User: The target is a Pcc1-like subunit of the KEOPS complex from Acidianus, possibly just one domain of it. The binder is an antibody Fv.

Target sequence: MKANIKIVADSYYAKEIVESMKIDNVDIPKGMDIKMSYTKNQIIVELSIEVTSSKSILTLRNTADEILEQITLLNNLLQKKDR

Starting design: VH: QVQLQQSGPGLVKPSGTLSLTCAVSGASIRNFIYLSWVRQSPGRGLEWIGGIYGRGITVYSPSLKSRVTMSVDQPKNQFSLHLTSVTAADTAVYYCARYQLSNFYWGQGTLVTVSS VL: DIQLTQSPSSLSVSVGDRVTITCRASQARSSFFAWYQQKPGKAPKLLLYAASVLYSGVPSRFSGSGSGTDFTLTISSLQPEDFATYYCQHYYYEYFFGGGTKVEIK

Modelled complex:
Amino acid sequence: MKANIKIVADSYYAKEIVESMKIDNVDIPKGMDIKMSYTKNQIIVELSIEVTSSKSILTLRNTADEILEQITLLNNLLQKKDR
Amino acid sequence: QVQLQQSGPGLVKPSGTLSLTCAVSGASIRNFIYLSWVRQSPGRGLEWIGGIYGRGITVYSPSLKSRVTMSVDQPKNQFSLHLTSVTAADTAVYYCARYQLSNFYWGQGTLVTVSS
Amino acid sequence: DIQLTQSPSSLSVSVGDRVTITCRASQARSSFFAWYQQKPGKAPKLLLYAASVLYSGVPSRFSGSGSGTDFTLTISSLQPEDFATYYCQHYYYEYFFGGGTKVEIK
């Protein structure tokens, strides 16, 4: 059984953020899959995890929260630099 | 596998400049979220010095801000620390680190002693 | 600025004991907290990130929890290799470390 989260975030810096956050194959929590992509102005992140316990759901939620906060941080930093 | 290899002198004279370099292998430094320097001394434990976000945006610890600079050399796949006007209080083991989404990589550490 | 208050500063414990270490942030924050183990002469090793997510290769006896201002690291049954110093870290924009907790043999 898999659980999934999809993040869609608006950003003028979508390409730069996704390319900066490229995920190495060996550094993902066990049983989790993370795919990142972008459009012209959107960042798209798709996370899934094989659910083996309630810890699996916590792992999925906390990893998604970290990704979203890093996207937000990078977006804010890039906006400030451009001003 | 990403590895961080530190280099730089282990002895610096008072009022001089501490300079360290961290070479990255196994990943391109140009595709990074955050690169940082951390130090550890017996009296203060682990202390964050500062860091560089992807496009060269620096954030420094408030306590060291006036004396610290950091830079990236993308062709050499390296990043560097410079700490000016050093005193004995700056004697510590210095670590470079790379933080990128669940990937926390640390260099081997360099003991820097500030002494005449 | 965020200050991290780690307690206790040291513990004297036996193999098999349950160990709990706390880290209190001076302001309510997201779950961008990590826990590290450090042995003398070695770089710190990551145990947990995002408050509760176990790093690859870390034994399941380590667990983390918390939100807001209070975060905990728990070792459910201490093993001989777990005697070390433990640090919490907040890792968002400006990074801060707790003062450390030394876990010693009784």
């Amino acid at each position: 059984m898999k659980a999934n989260i999809k993040i869609v975030a608006d950003s003028y810096y979508a390409k730069e953020i996704v390319e900066s956050m490229k995920i190495d194959n060996v550094d993902i929590p066990k049983g989790m899959d993370i795919k990142m992509s972008y459009t012209k102005n959107q960042i798209i992140v798709e996370l899934s995890i094989e659910v083996t316990s309630s810890k699996s759901i916590l792992t999925l939620r906390n990893t998604a929260d970290e990704i979203l906060e890093q996207i937000t941080l990078l977006n804010n930093l890039l906006q400030k630099k451009d001003r | 596998q990403v590895q961080l290899q530190q280099s730089g002198p282990g002895l610096v004279k008072p009022s001089g400049t501490l300079s360290l370099t961290c070479a990255v292998s196994g990943a391109s430094i140009r595709n990074f979220i955050y690169l940082s320097w951390v130090r550890q001394s017996p009296g203060r434990g682990l202390e964050w010095i500062g860091g560089i976000y992807g496009r060269g945006i620096t954030v420094y610890s408030p306590s060291l801000k006036s004396r610290v600079t950091m830079s990236v050399d993308q062709p050499k796949n390296q990043f560097s620390l410079h700490l000016t006007s050093v005193t004995a209080a700056d004697t510590a083991v210095y670590y470079c680190a790379r933080y990128q989404l669940s990937n926390f990589y640390w260099g081997q550490g360099t003991l820097v002693t500030v002494s005449s | 600025d965020i200050q991290l208050t780690q307690s206790p500063s040291s513990l004297s414990v036996s193999v098999g004991d349950r160990v709990t270490i706390t880290c209190r942030a001076s302001q309510a924050r997201s779950s961008f907290f990590a826990w590290y183990q450090q042995k003398p002469g070695k770089a710190p090793k990551l145990l947990l990130y995002a408050a509760s997510v176990l790093y690859s290769g870390v034994p399941s006896r380590f667990s983390g929890s918390g939100s807001g201002t209070d975060f905990t690291l728990t070792i459910s049954s201490l093993q001989p290799e777990d005697f070390a110093t433990y640090y919490c870290q907040h890792y968002y924009y400006e990074y801060f470390f707790g003062g450390g907790t030394k876990v010693e043999i009784k």

What is the site like?

Reply: It is a largely helical surface with adjoining loops, mixing hydrophobic and polar side chains. Every structure and every effect on binding here is a model's prediction, not a measurement. Numbering runs sequentially along each chain. HC and LC mark the antibody's heavy and light chains, and unmarked residues belong to the target. Each variant is compared with the reference, the best design so far.

User: What does HC Phe32Leu in CDR-H1 do, together with HC Leu101Phe in CDR-H3?

Reply: Predicted affinity is about unchanged, so the starting design remains the reference. The model cannot place that design reliably, leaving no old contacts to compare. In the variant, HC Phe101 lies against hydrophobic Met21, Ile23, Met36 and Ile67, while HC Leu32 makes no consistent contact.

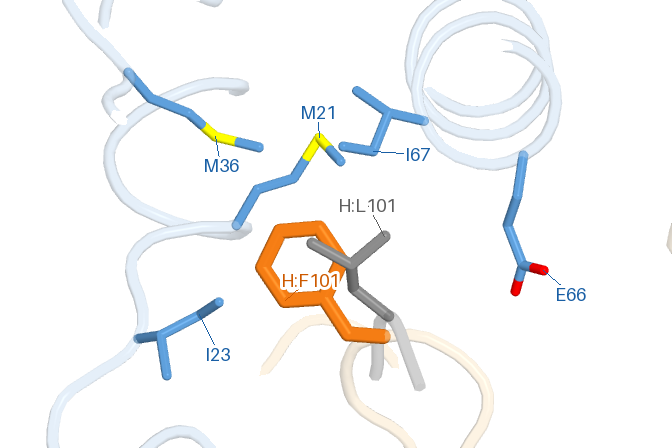
HC Leu101Phe is shown with the old side chain in gray, the new in orange, and target Met21, Ile23, Met36, Glu66 and Ile67 in blue. Here and below, any dashes link polar atoms that lie close in one sampled model; the discussion ignores those that don't recur across predictions.

User: And HC Tyr53Ser, in CDR-H2?

Reply: It comes out behind in the prediction and is dropped. Serine gives up a large aromatic surface, but with neither design reliably placed, contacts cannot explain the result.

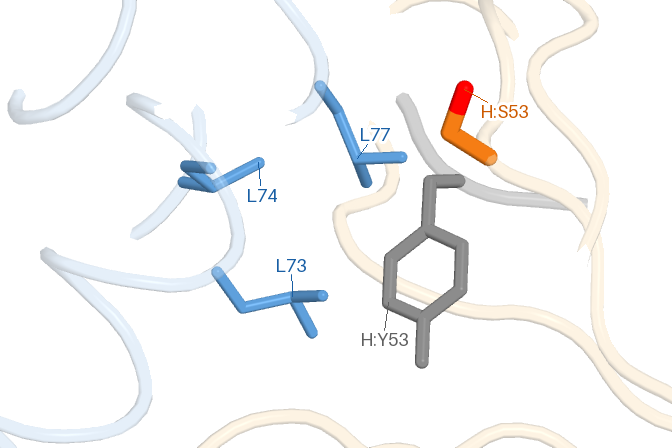
HC Tyr53Ser is shown with Leu73, Leu74 and Leu77.

User: What about its neighbor, HC Gly54Leu?

Reply: Predicted affinity increases greatly, and this variant becomes the reference. The model now settles on a pose, with HC Leu54 against Leu74 and Leu78. Glycine has no side chain to offer, so leucine probably supplies an anchor on this hydrophobic helix face.

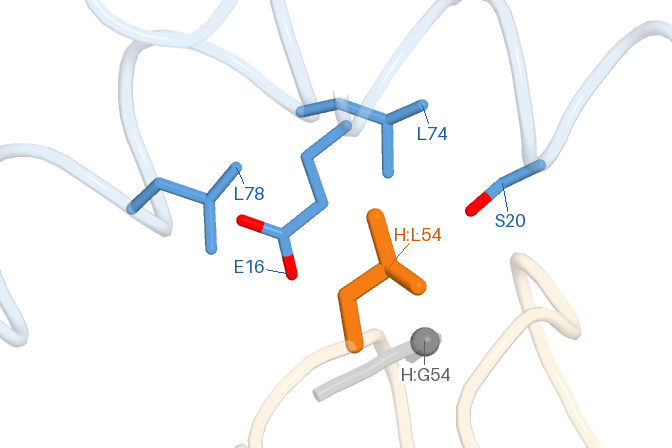
HC Gly54Leu is shown with Glu16, Ser20, Leu74 and Leu78.

User: How does HC Tyr53Lys fare on that background?

Reply: It is far less likely to bind, by the model, and is discarded. The tyrosine covers Leu73 and Leu77, whereas lysine keeps only Leu73. LC Val53 also loses touch with Asn62. Since serine falls behind here too, these leucines seem to favor a broad ring over a small or charged side chain.

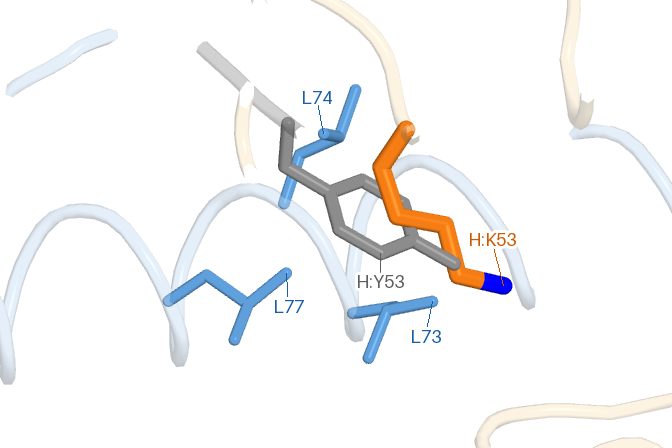
HC Tyr53Lys is shown with Leu73, Leu74 and Leu77.

User: What happens with LC Ser52Phe and LC Val53Ile, both in CDR-L2?

Reply: The pair is superior by the score, and both enter the reference. The serine only grazes Leu58 and Asn62, while phenylalanine rests against them and Thr59. At LC position 53, valine touches Thr59 and Asn62, and isoleucine keeps Thr59. More buried nonpolar surface is a plausible reason, though neither replacement can be credited alone.

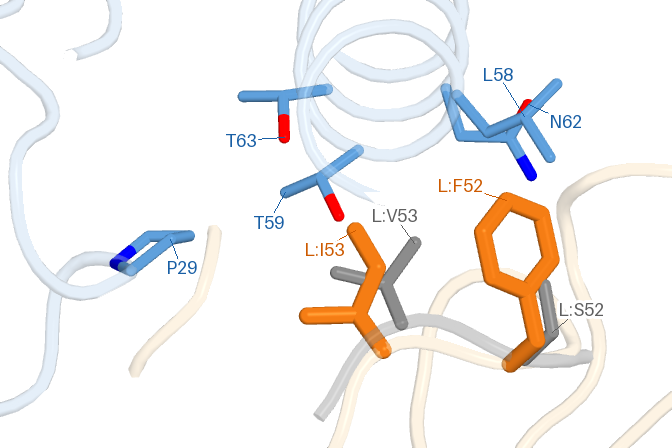
LC Ser52Phe and LC Val53Ile are shown with Pro29, Leu58, Thr59, Asn62 and Thr63.

User: What does HC Gln100His do in CDR-H3?

Reply: Predicted affinity decreases, so glutamine stays. Its amide hydrogen-bonds to the backbone of Ser20 and Lys22, and the side chain lies against Asp24. Histidine keeps the Asp24 contact but touches Met21 and bonds to that residue's backbone instead. A rigid ring probably cannot reproduce the flexible amide's geometry.

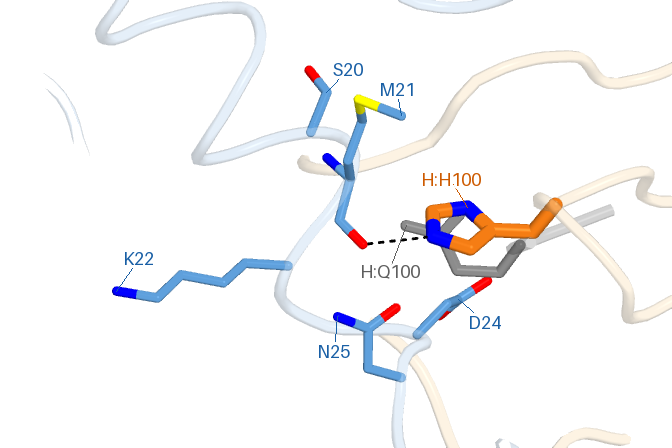
HC Gln100His is shown with Ser20, Met21, Lys22, Asp24 and Asn25.

User: Back in CDR-H2, what about HC Arg55Gly?

Reply: This variant is inferior by the score and is not kept. Arginine forms salt bridges with Glu16 and Asp82 and leans on Leu78. Glycine offers only a backbone hydrogen bond to Lys81, and HC Tyr53 loses Leu74. New contacts from HC Ile33 and HC Gln100 apparently do not make up for removing a positive charge between acidic residues.

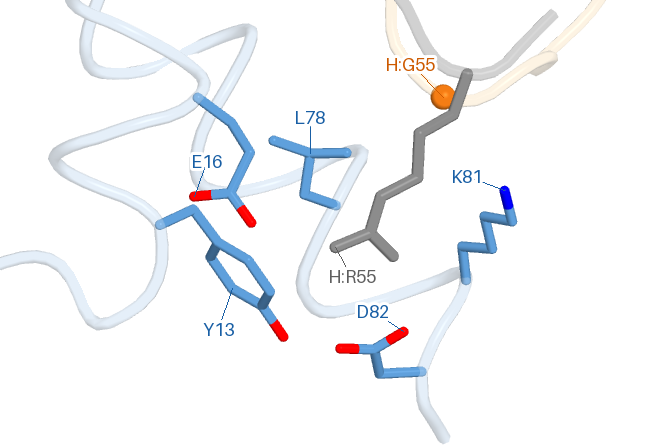
HC Arg55Gly is shown with Tyr13, Glu16, Leu78, Lys81 and Asp82.

User: And HC Leu54Val, next door?

Reply: It falls far behind in the prediction, so leucine is retained. Leucine reaches Glu16, Leu74 and Leu78, but the shorter valine reaches only Leu78. Other contacts rearrange, with HC Tyr99 losing its hydrogen bond to Glu66 and HC Gln100 its bond to Ser20. Together with the glycine result, this suggests the position needs reach as well as hydrophobicity.

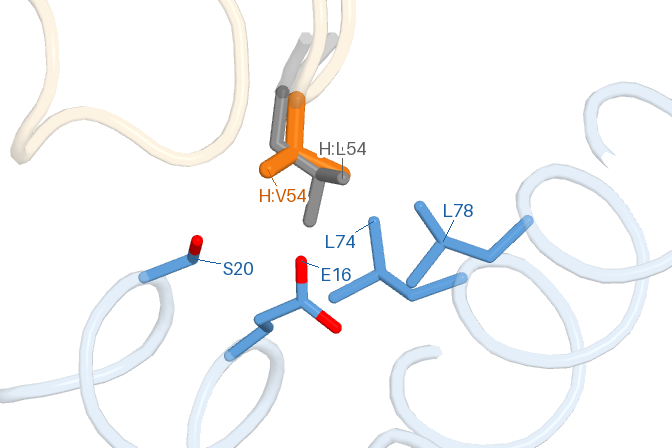
HC Leu54Val is shown with Glu16, Ser20, Leu74 and Leu78.

User: How does LC Phe32Ser, in CDR-L1, compare?

Reply: It is more likely to bind, by the model, and becomes the reference. The phenylalanine presses against Glu66 and Glu69, whereas serine hydrogen-bonds to Glu69. Carboxylates are costly to shield from water without a polar partner, so a small hydroxyl probably suits them better than a nonpolar ring.

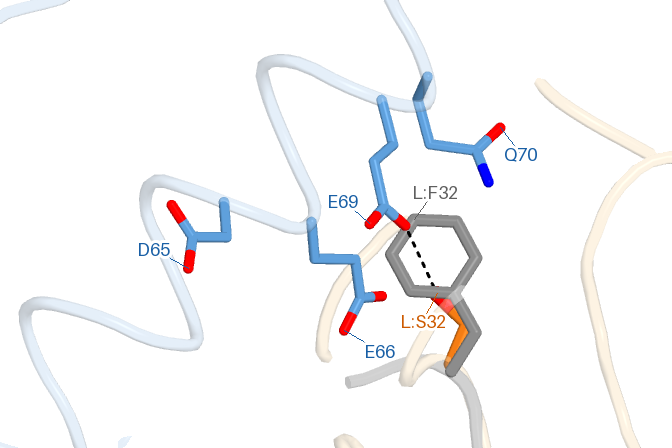
LC Phe32Ser is shown with Asp65, Glu66, Glu69 and Gln70.

User: What about LC Ser31Val, just before it?

Reply: It comes out about level in the prediction and is not adopted. Serine only brushes Glu69. Valine meets Asn62, Asp65 and Glu66, and its backbone hydrogen-bonds to Glu69. The added contact brings no clear gain, perhaps because it puts nonpolar surface against polar groups.

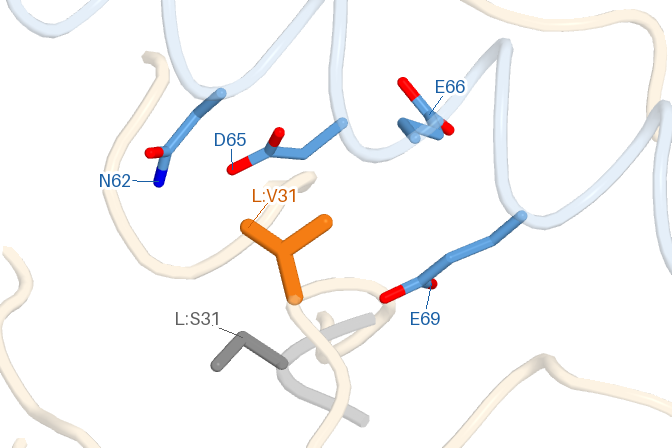
LC Ser31Val is shown with Asn62, Asp65, Glu66 and Glu69.

User: What if HC Arg55Tyr is combined with LC Phe52Ser?

Reply: Predicted affinity decreases sharply, and neither is kept. Tyrosine preserves arginine's contact with Glu16, Leu78 and Lys81, but cannot form the salt bridges to Glu16 and Asp82. LC Ser52 still touches Leu58 and trades the ring's contact with Asn62 for a hydrogen bond. HC Asn31 also loses Glu19 and Lys22. Losing the charge fits the HC Arg55Gly result, but the two replacements' effects cannot be separated.

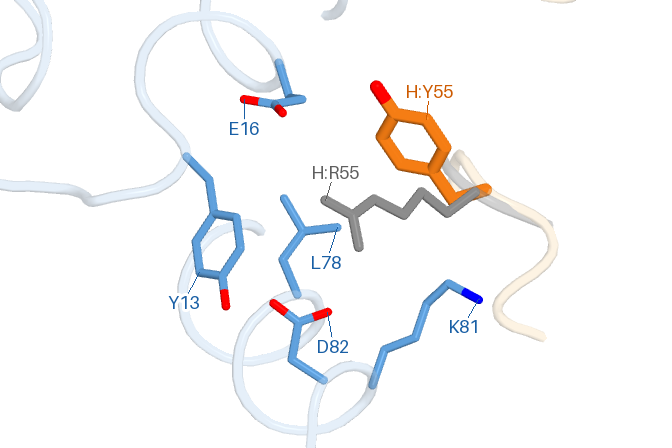
HC Arg55Tyr is shown with Tyr13, Glu16, Leu78, Lys81 and Asp82.

User: What does HC Phe32Ile do in CDR-H1?

Reply: The variant is far inferior by the score, and phenylalanine stays. HC Phe32 makes a backbone-to-backbone hydrogen bond with Ser20, while isoleucine has no lasting contact. HC Asn31 loses Glu19 and Lys22, although HC Ile33 gains Ser20 and Leu74. The ring may hold the loop in shape for its backbone to engage. Leucine also makes no contact here, but it appears in a paired variant whose reference has no settled pose to lose.

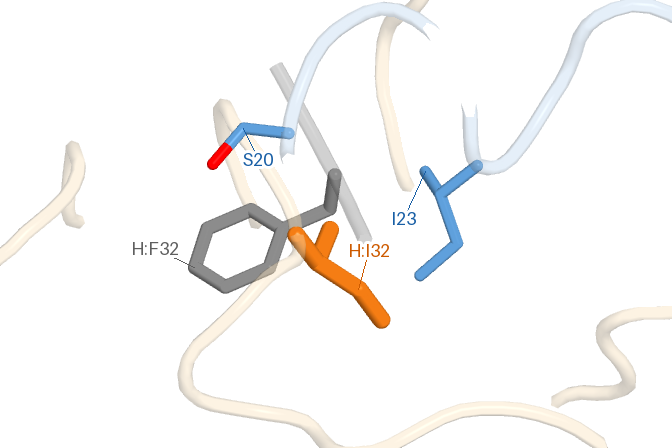
HC Phe32Ile is shown with Ser20 and Ile23.

User: How does HC Gln100His fare against the current reference?

Reply: Here it is much less likely to bind, by the model, and is again dropped. Histidine once more swaps the bonds to Ser20 and Lys22 for one to the Met21 backbone, and it also touches Val26. This time HC Asn31 loses Glu19 and Lys22, and HC Val2 loses Asp24. That wider disturbance may explain the larger drop, despite some gains elsewhere.

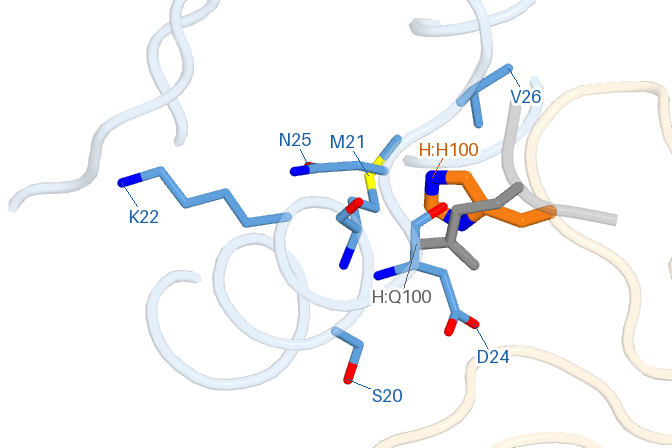
HC Gln100His is shown with Ser20, Met21, Lys22, Asp24, Asn25 and Val26.

User: And LC Ser31Asn, in CDR-L1?

Reply: Predicted affinity hardly moves, so the reference stands. Both side chains merely skim Glu69, though neighboring LC Ser30 gains a hydrogen bond to it. With valine also neutral, this looks like a tolerant position at the rim.

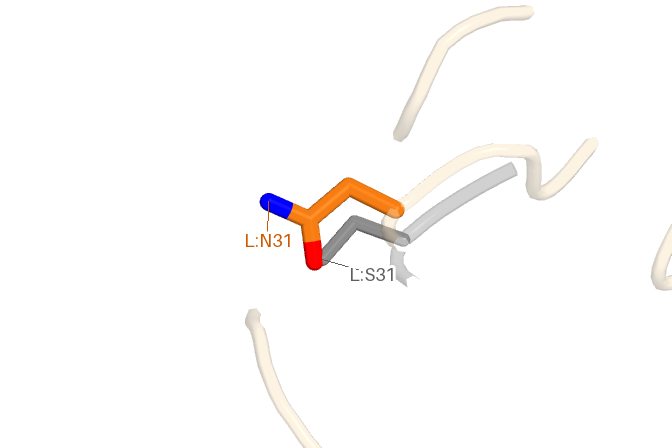
LC Ser31Asn is shown with no target residue near enough to draw.

User: What about HC Asn103Ser, in CDR-H3?

Reply: It is roughly equal by the score and is not carried forward. Asparagine lightly touches Asp24, Asn25 and Ile28, while serine hydrogen-bonds to the Val26 backbone. A bond on an exposed loop may add little, since water can serve the same purpose.

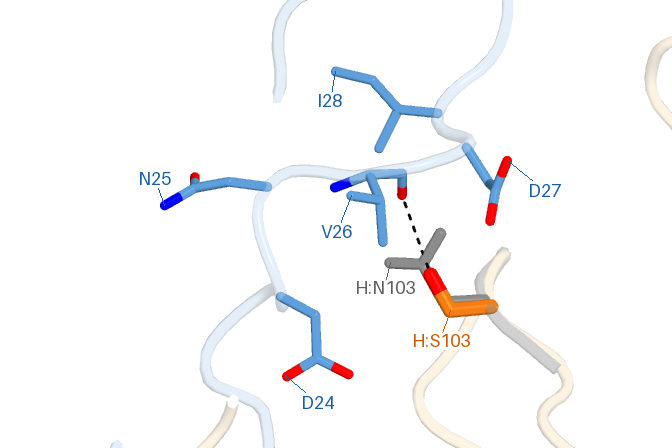
HC Asn103Ser is shown with Asp24, Asn25, Val26, Asp27 and Ile28.

User: In the same loop, what does HC Gln100Asn do?

Reply: It comes out behind in the prediction, leaving glutamine in place. Asparagine has the same amide on a chain one carbon shorter. It only brushes Ser20 and Met21, without glutamine's bonds to the Ser20 and Lys22 backbone, and HC Tyr105 loses its bond to Asp24. Taken with histidine, this suggests that both length and bonding geometry matter.

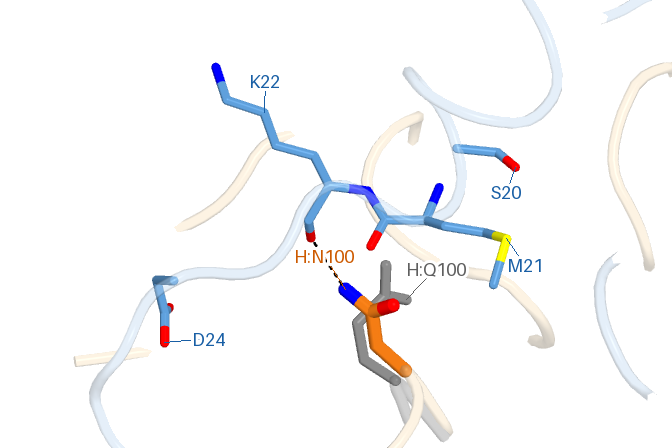
HC Gln100Asn is shown with Ser20, Met21, Lys22 and Asp24.

User: How about LC Ser30Thr, in CDR-L1?

Reply: It is about as likely to bind as the reference, by the model, and is not adopted. Serine grazes Glu69, while threonine sits against it and forms a hydrogen bond. LC Ser32 already bonds to that glutamate, so another partner may be redundant.

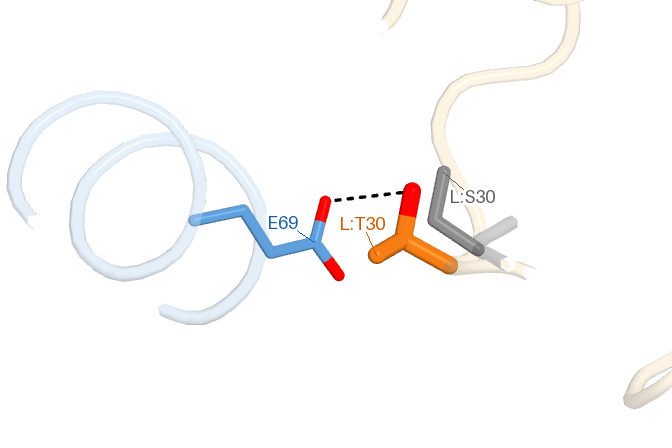
LC Ser30Thr is shown with Glu69.

User: What happens with HC Tyr34Glu in CDR-H1 plus LC Tyr91Ala in CDR-L3?

Reply: Predicted affinity decreases steeply, and both are rejected. LC Tyr91 lies against Glu66 and hydrogen-bonds to it, whereas alanine only skims Glu69. Neither residue at HC position 34 touches the target consistently, though glutamate could disturb the antibody's own packing. The pose shifts, with CDR-H1 losing its bonds to Glu19 and Ser20 while CDR-H2 gains contacts. Either replacement, or both, could be responsible.

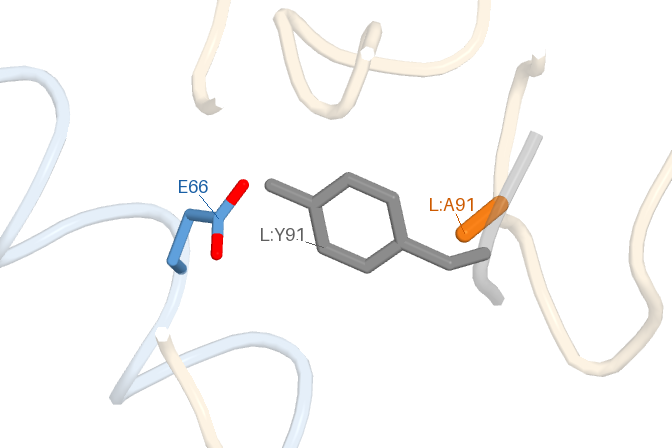
LC Tyr91Ala is shown with Glu66.

User: Which design is best overall?

Reply: The one carrying HC Gly54Leu, LC Phe32Ser, LC Ser52Phe and LC Val53Ile. It comes out far ahead of the start in the prediction, with a confidently modelled interface.

Final design: VH: QVQLQQSGPGLVKPSGTLSLTCAVSGASIRNFIYLSWVRQSPGRGLEWIGGIYLRGITVYSPSLKSRVTMSVDQPKNQFSLHLTSVTAADTAVYYCARYQLSNFYWGQGTLVTVSS VL: DIQLTQSPSSLSVSVGDRVTITCRASQARSSSFAWYQQKPGKAPKLLLYAAFILYSGVPSRFSGSGSGTDFTLTISSLQPEDFATYYCQHYYYEYFFGGGTKVEIK

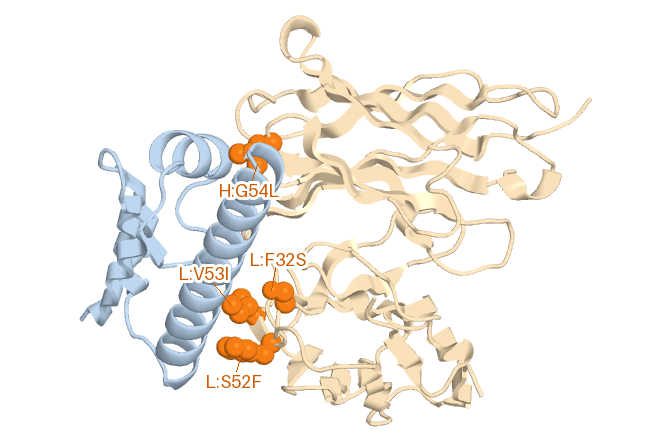
The final complex is shown with the target in pale blue, the binder in pale orange, and side chains that differ from the start as orange spheres.

User: So what does this target want from a binder?

Reply: The predictions favor hydrophobic cover over Leu73, Leu74, Leu77 and Leu78, with an aromatic ring at HC position 53 and leucine's reach at HC position 54. Beside that patch, they favor HC Arg55 pairing with Glu16 and Asp82. The backbone from Glu19 to Lys22 suits precisely placed hydrogen bonds from HC Asn31, HC Gln100 and the main chain of HC Phe32.

Glu66 and Glu69 are best met by hydroxyls, supplied by HC Tyr99, LC Tyr91 and LC Ser32, while LC Phe52 and LC Ile53 together cover Leu58, Thr59 and Asn62. HC Leu101 against Met21 and Ile67, and the salt bridge from HC Arg98 to Asp24, also belong to the modelled interface, though no variant isolates their contribution.

The predictions argue against shortening HC Leu54 or HC Gln100, putting histidine at HC position 100, removing the charge of HC Arg55, losing the rings of HC Tyr53 or HC Phe32, and placing phenylalanine at LC position 32. Extra rim contacts at LC positions 30 and 31 or HC position 103 make little difference to predicted affinity.